# Side-chain changes in a minibinder against a Thioclava HPt domain

The site on the HPt domain-containing protein from Thioclava posed a problem of mixed chemistry. Its helices displayed leucines and alanines among polar and acidic side chains, so a binder had to cover nonpolar surface while accommodating groups that are costly to remove from water.

Target sequence: MVNVQTENHGVNLVIAQIRRDFVASLLQRSLTLEALKLAAAAAQDKDQAVFEIGAMAHKIAGVAGTLGFDRLSEISLALDTLIGPAGGGNHATTESWTKVQDLVETLLDEMEALMDQADS

Starting minibinder: MENEEILEELRRRFRPLINEFFDFKEERIEERLREGDISVEEAIDLLDFYKDGFSEVLIYFDLFTEQGDEEAVRRIYERAKRYFERIKRRER

Structure prediction before any mutation:
Amino acid sequence: MVNVQTENHGVNLVIAQIRRDFVASLLQRSLTLEALKLAAAAAQDKDQAVFEIGAMAHKIAGVAGTLGFDRLSEISLALDTLIGPAGGGNHATTESWTKVQDLVETLLDEMEALMDQADS
Amino acid sequence: MENEEILEELRRRFRPLINEFFDFKEERIEERLREGDISVEEAIDLLDFYKDGFSEVLIYFDLFTEQGDEEAVRRIYERAKRYFERIKRRER
Repeated sequence: MVNVQTENHGVNLVIAQIRRDFVASLLQRSLTLEALKLAAAAAQDKDQAVFEIGAMAHKIAGVAGTLGFDRLSEISLALDTLIGPAGGGNHATTESWTKVQDLVETLLDEMEALMDQADS
Repeated sequence: MENEEILEELRRRFRPLINEFFDFKEERIEERLREGDISVEEAIDLLDFYKDGFSEVLIYFDLFTEQGDEEAVRRIYERAKRYFERIKRRER
């Protein structure tokens, strides 16, 4: 029991550091994500920006889930699924694009909430 | 102020802000490397992550400035300023 509790305490400290590092990375990720969203909204050719949004969402979903950021992971997975591996075939409809924009805003909001919690 | 003047003012402020943040991250990463908290390979990966990400944001910022898209420029600038101040305070 004591050794298991001691080992779990050490593992929890390492996980806590990894979680803090991930939250620290959210600033750069949120800047990139907002820039990509704005570029896609303004561009006639949305393909590269939407592809990059999907790639970011995919990576965030995996890492966030592993680290226990369940809401962030859920939002990221929904966005990743909506876009798909090839950015929705680079032919996202107007309705699909509205959904992408909404999920990106939700994702940005959750990133900000996590950064706010870390400051407390 | 005219749209062009506003965009040029934000451009003048944004690049130093991003450079200052990258310098802050670089210094923190170097400290962690010296402390043995991360390996050399991990430090390089982190530096590449931040460098690549901020370079991409600067490319889009310049694009929006050239297009005269004041709203996009303001949104990126204000998010960066808000979050950088947060992270700097937290990681001191």

All structures and binding outcomes described here were predicted in silico rather than measured. The 92-residue binder met the target mainly through its second and third helices. Each variant was made from, and compared with, the best design up to that point, termed the baseline.

## R79A

When introduced into the binder, R79A was predicted to impair binding severely. In helix 3, R79 had lain against target L31, E34 and L108 and formed a salt bridge with E34. Alanine offers neither the reach nor the charge, which may explain why the variant could not be placed reliably on the target.

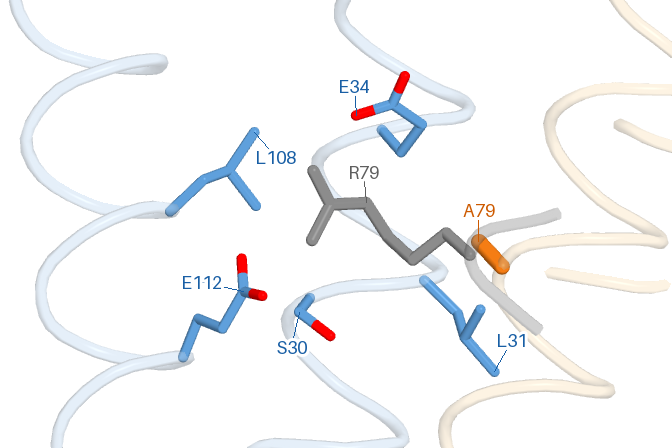
R79A near target L31, E34 and L108, with the old side chain in gray, the new one in orange and target residues in blue. Only one of the repeated predictions is pictured each time, with dashes for its possible hydrogen bonds; the text goes by what most predictions agree on, which may be fewer bonds.

## R86Y/E91R

The modelled interaction of the R86Y/E91R variant lost much of its strength against the baseline. Binder R86 had formed salt bridges with target E112 and D116, whereas tyrosine only grazed target M115 and D119. Binder position 91 made no lasting contact in either form. This variant alone could not apportion the loss between the changes.

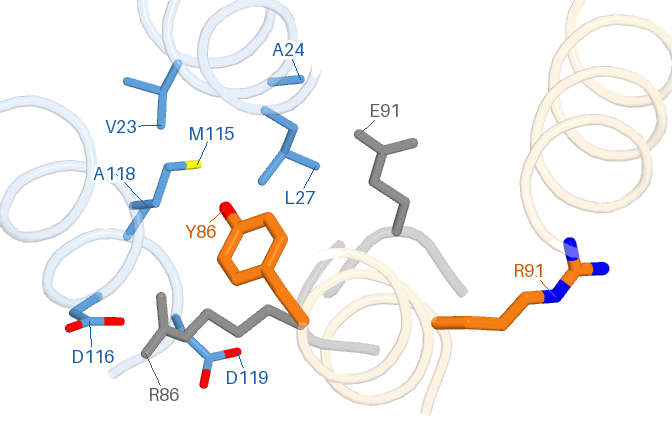
R86Y and E91R, shown with target M115, D116 and D119.

## Y83D/R90Q

For Y83D/R90Q, predicted affinity declined steeply. Binder Y83 had covered target L27, S30, E112 and M115; aspartate kept the L27 contact but brought a negative charge close to E112. Binder Q90 gained hydrogen bonds to the target backbone at M115 and D116. Repulsion and lost packing at position 83 were plausible causes, although that change was not isolated.

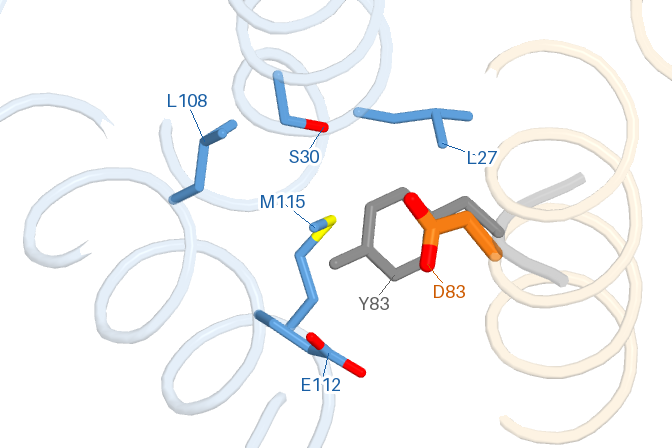
Y83D among target L27, S30, E112 and M115.

## G53T

According to the prediction, G53T made the binder far worse at holding the target. G53, in helix 2, had only brushed target Q28 and T32, and no dependable complex emerged with threonine. The helices may have approached too closely here to admit a branched side chain.

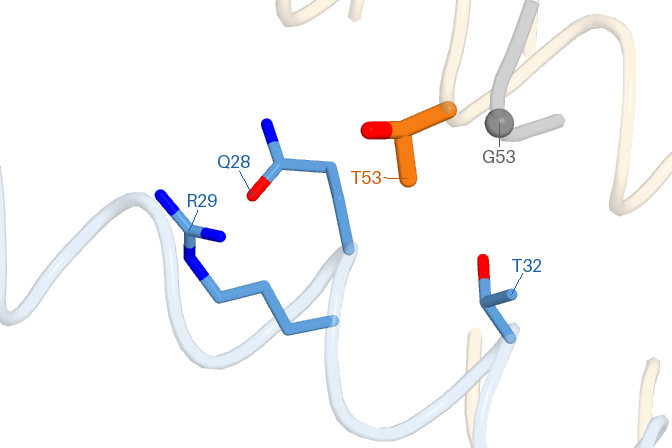
G53T beside target Q28, R29 and T32.

## F54E

Carrying F54E, the binder was expected to bind much worse than the baseline. Its phenylalanine had rested on target Q28 and L31, while the glutamate variant had no well-defined binding mode. Exchanging the ring for a carboxylate probably both removed packing and made this surface harder to bury.

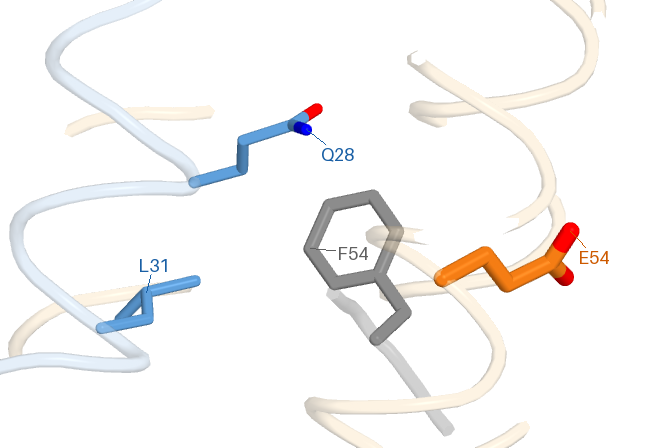
F54E with target Q28 and L31.

## R86Y

Introduced alone, R86Y had no appreciable effect on predicted binding and was not retained. Tyrosine gave up the salt bridges to target E112 and D116 but lay against D116 and D119, perhaps in compensation. The earlier loss with R86Y/E91R therefore pointed to E91R or to the combination, though no direct contact at binder position 91 explained it.

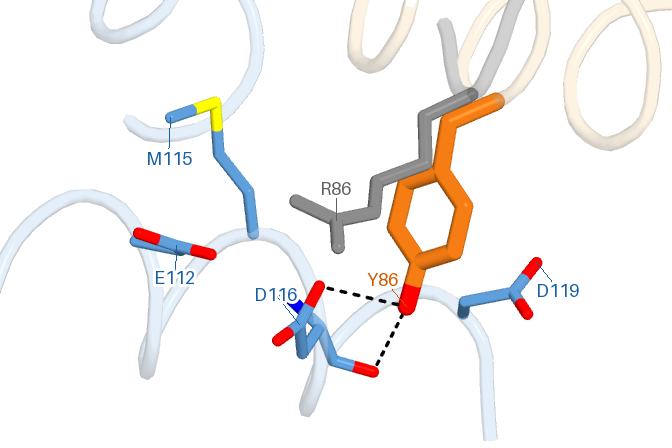
R86Y near target E112, D116 and D119.

## G53S

The computed interaction of the G53S variant was far weaker than that of the baseline. As with threonine, replacing the glycine next to target Q28 and T32 left the binder's placement uncertain. Since even the small, unbranched serine was not tolerated, lack of space seemed a likelier cause than branching.

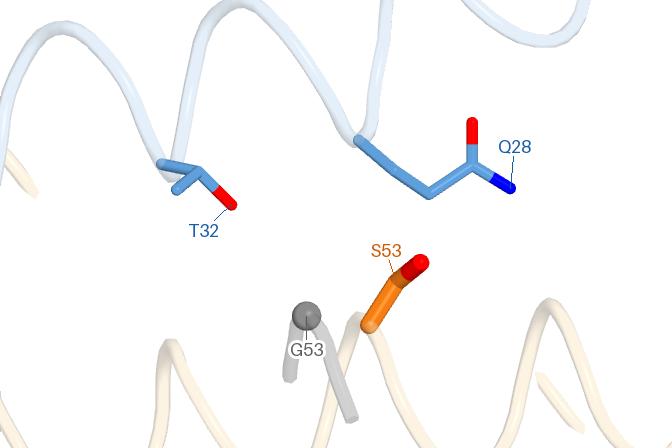
G53S beside target Q28 and T32.

## Y60F/R75K

With Y60F/R75K, predicted affinity fell far below the baseline. Binder F60 still met target A35 and L36 but no longer A39. Binder R75 had paired with target E34 and E105 and leaned on L38, whereas lysine scarcely reached E34. Binder R79 also lost its packing against that glutamate. Either change, or both, could have been responsible.

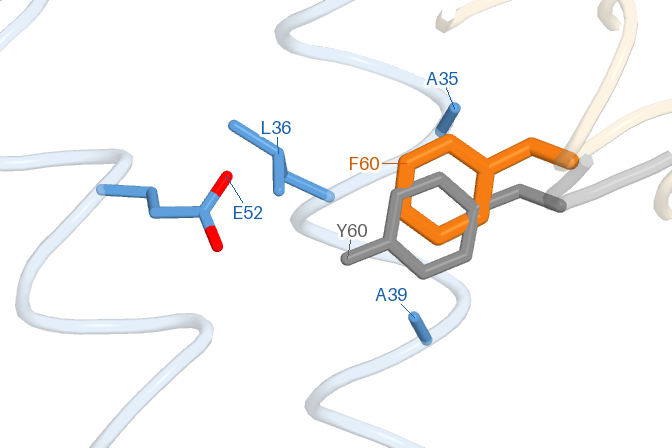
Y60F with target A35, L36 and A39.

## R32K

In the prediction, R32K left the binder much less able to hold the target. Arginine and lysine at this helix 1 position both formed a salt bridge with target D21, so the contacts did not explain the loss.

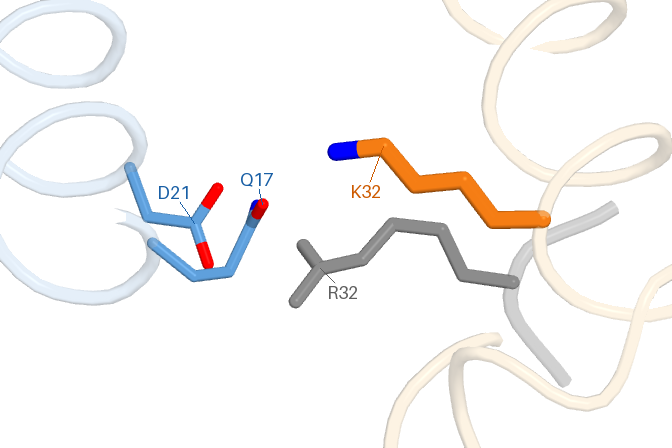
R32K near target Q17 and D21.

## R75G

Carrying R75G, the binder was predicted to bind far worse than the baseline. Glycine removed the side chain that had engaged target E34, L38 and E105, and no reliable arrangement of the complex was found. Its flexibility may also have destabilized helix 3.

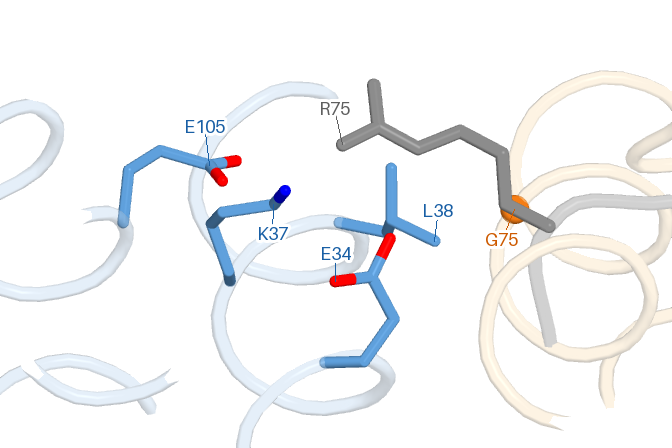
R75G with target E34, K37, L38 and E105.

## Y83L

When introduced into the still unchanged starting design, Y83L improved predicted binding, and the variant became the baseline. Leucine preserved the tyrosine's contacts with target L27, E112 and M115 and exchanged S30 for L31. A compact nonpolar side chain apparently suited this largely hydrophobic patch, consistent with the poor result of the variant containing aspartate.

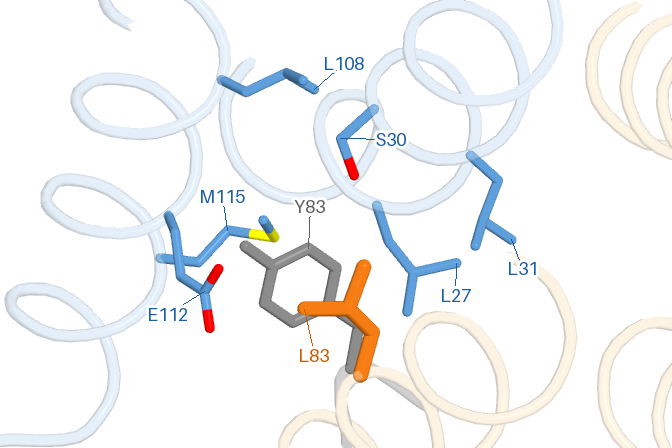
Y83L among target L27, S30, L31, E112 and M115.

## Q67P/R82E

The modelled interaction of the Q67P/R82E variant weakened greatly against the new baseline. Binder Q67 had been in marginal contact with target Q44, and binder R82 had formed a salt bridge with target E112. The variant could not be positioned with confidence. Proline may have distorted helix 2, and glutamate may have repelled E112, but these effects were not separated.

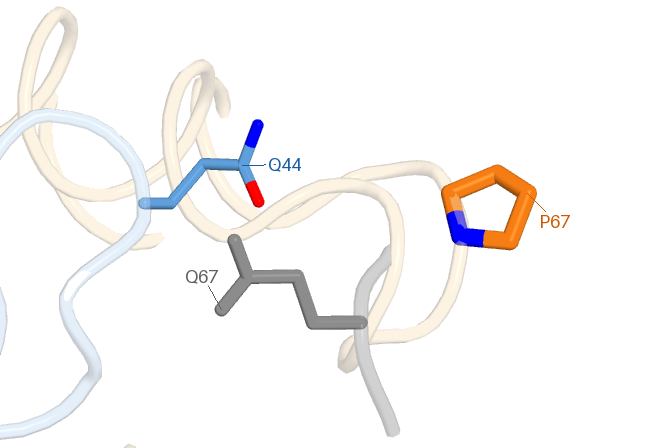
Q67P near target Q44, with the variant superimposed on the baseline's pose.

## E42Y

For E42Y, predicted affinity improved over the baseline, and the change was carried forward with Y83L. Binder E42 had made no persistent contact, whereas tyrosine lay against target D21 and hydrogen-bonded to it. Placing a neutral donor instead of an acid near this aspartate probably outweighed the loss of a contact between binder F54 and target L27.

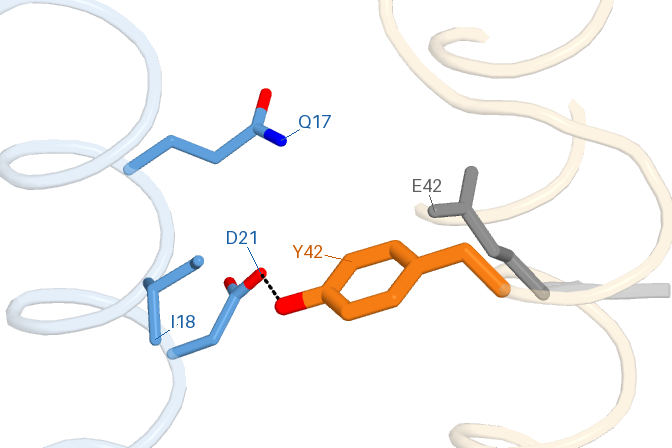
E42Y with target Q17, I18 and D21.

## F64M/R82Y

According to the prediction, F64M/R82Y made the binder much worse at holding the target. Binder F64 had covered target L38 and A39, while methionine met A35 instead. Binder Y82 only skimmed target E112, where arginine had formed a salt bridge, and the backbone hydrogen bond between binder G53 and target Q28 also disappeared. Both variants lacking R82 thus fared badly, but each carried another change.

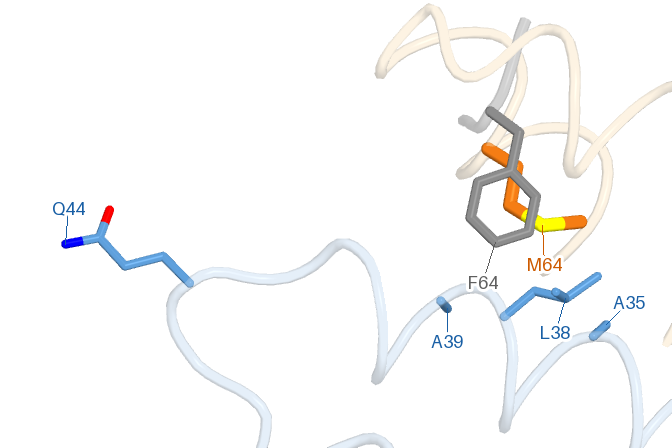
F64M near target A35, L38 and A39.

## E26S/I87S

Carrying E26S/I87S, the binder was expected to bind better than the baseline, and both changes were kept. Binder position 26 had no stable target contact before or after, and S87 made only glancing contact with target L27, against which isoleucine had packed. Binder F54 regained its contact with L27, suggesting some repacking, but the contacts neither clearly explained the gain nor assigned it to one change.

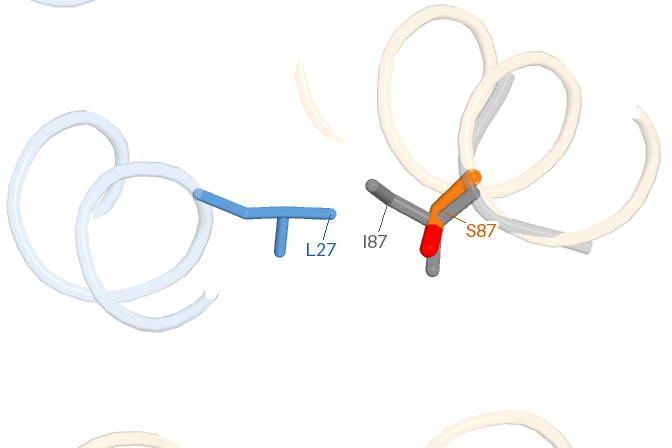
I87S beside target L27.

## F84Y

Introduced into this baseline, F84Y left predicted binding about the same and was not adopted. Binder F84 had by then come to rest on target L27 and L31, but tyrosine held neither. Other contacts shifted in both directions: binder F21 and F54 left target L27, while binder L83 gained target L31 and binder I76 gained target E34. These shifts may have balanced out.

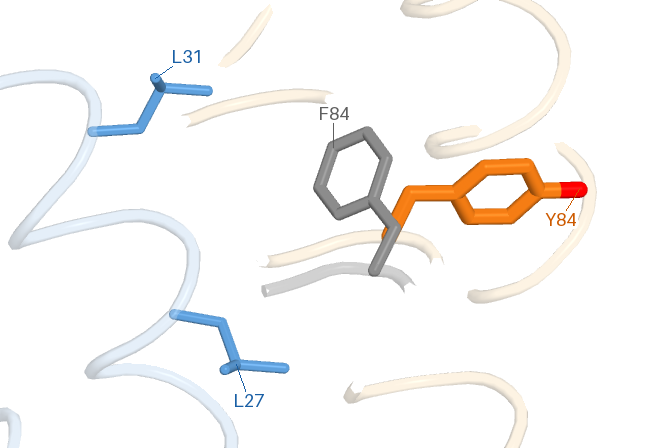
F84Y with target L27 and L31.

## R75K

The computed interaction of the R75K variant kept roughly the strength of the baseline, which stayed in place. Here binder R75 no longer formed its original salt bridges, and lysine reproduced its packing against target L38. A long basic side chain seemed sufficient in this setting, although that need not have held in the starting design.

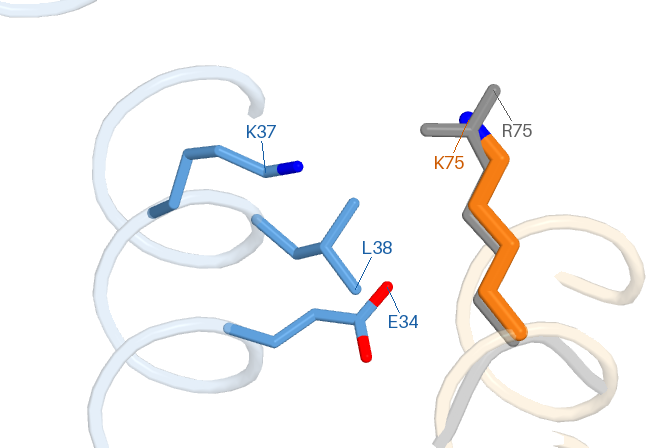
R75K near target E34, K37 and L38.

## Y60F/R90K

With Y60F/R90K, predicted affinity showed no real departure from the baseline, and neither change was kept. Binder F60 maintained contact with target A35, L36 and A39, suggesting that the hydroxyl was dispensable here. Binder K90 lost the arginine's hydrogen bond to the target A118 backbone and its salt bridge with D119. A restored salt bridge between binder R75 and target E105 may have helped to compensate.

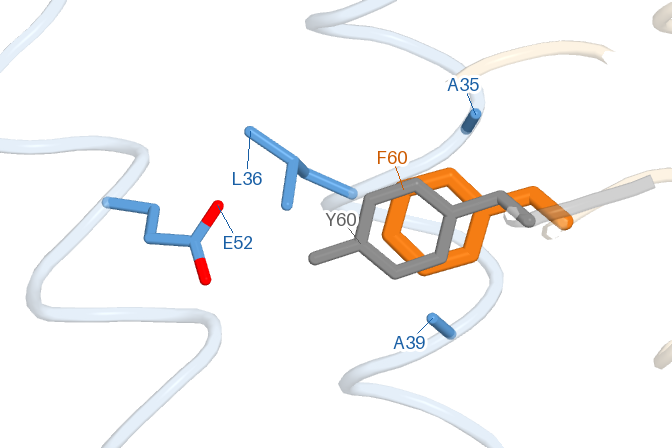
Y60F beside target A35, L36, A39 and E52.

## D48Y/R90K

Carrying D48Y/R90K, the binder was predicted to bind much like the baseline, which was retained. Binder position 48 did not engage the target steadily as either residue. Binder K90 lay against target D119, but the salt bridges to that aspartate from binder positions 86 and 90 were lost, again suggesting that they contributed little.

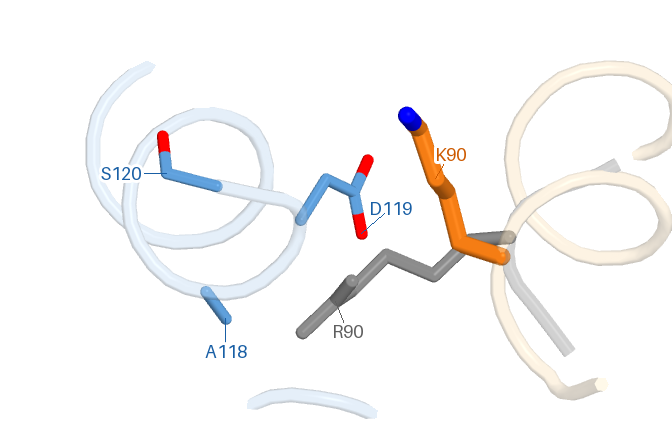
R90K with target A118, D119 and S120.

## E26S/E42Y/Y83L/I87S and the preferences of the site

The best design combined E26S, E42Y, Y83L and I87S. Its predicted binding was far better than that of the starting design, and its interface was modelled with confidence.

Final sequence: MENEEILEELRRRFRPLINEFFDFKSERIEERLREGDISVEYAIDLLDFYKDGFSEVLIYFDLFTEQGDEEAVRRIYERAKRLFERSKRRER

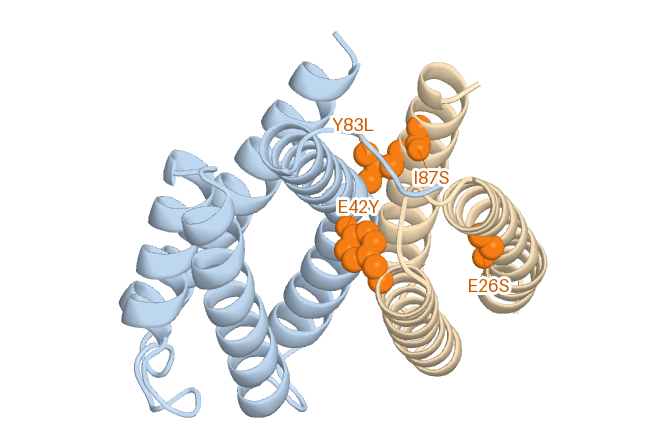
The final complex, with the target in pale blue, the binder in pale orange and the side chains changed by E26S, E42Y, Y83L and I87S as orange spheres.

The predictions favored a largely nonpolar binder face over the target helix running from L27 to A39, supplied by binder F49, Y50, F54, V57, Y60, F64, I76, L83 and F84. Within that face they preferred glycine at position 53, phenylalanine over glutamate at 54 and leucine over tyrosine at 83. Around it they favored partners for the target's acids: binder R32 and Y42 for target D21, binder R79 for target E34 and, less certainly, binder R82 for target E112. Binder position 75 appeared to need a long side chain, with lysine serving as well as arginine in the final background. The serines at 26 and 87 were supported only as a pair, while positions 84, 86 and 90 tolerated some substitution.

The predictions disfavored adding a side chain at binder position 53, placing acids against the target's leucines, and truncating binder R75 or R79. They also argued against lysine at binder position 32, where a preserved salt bridge was not enough to preserve predicted binding.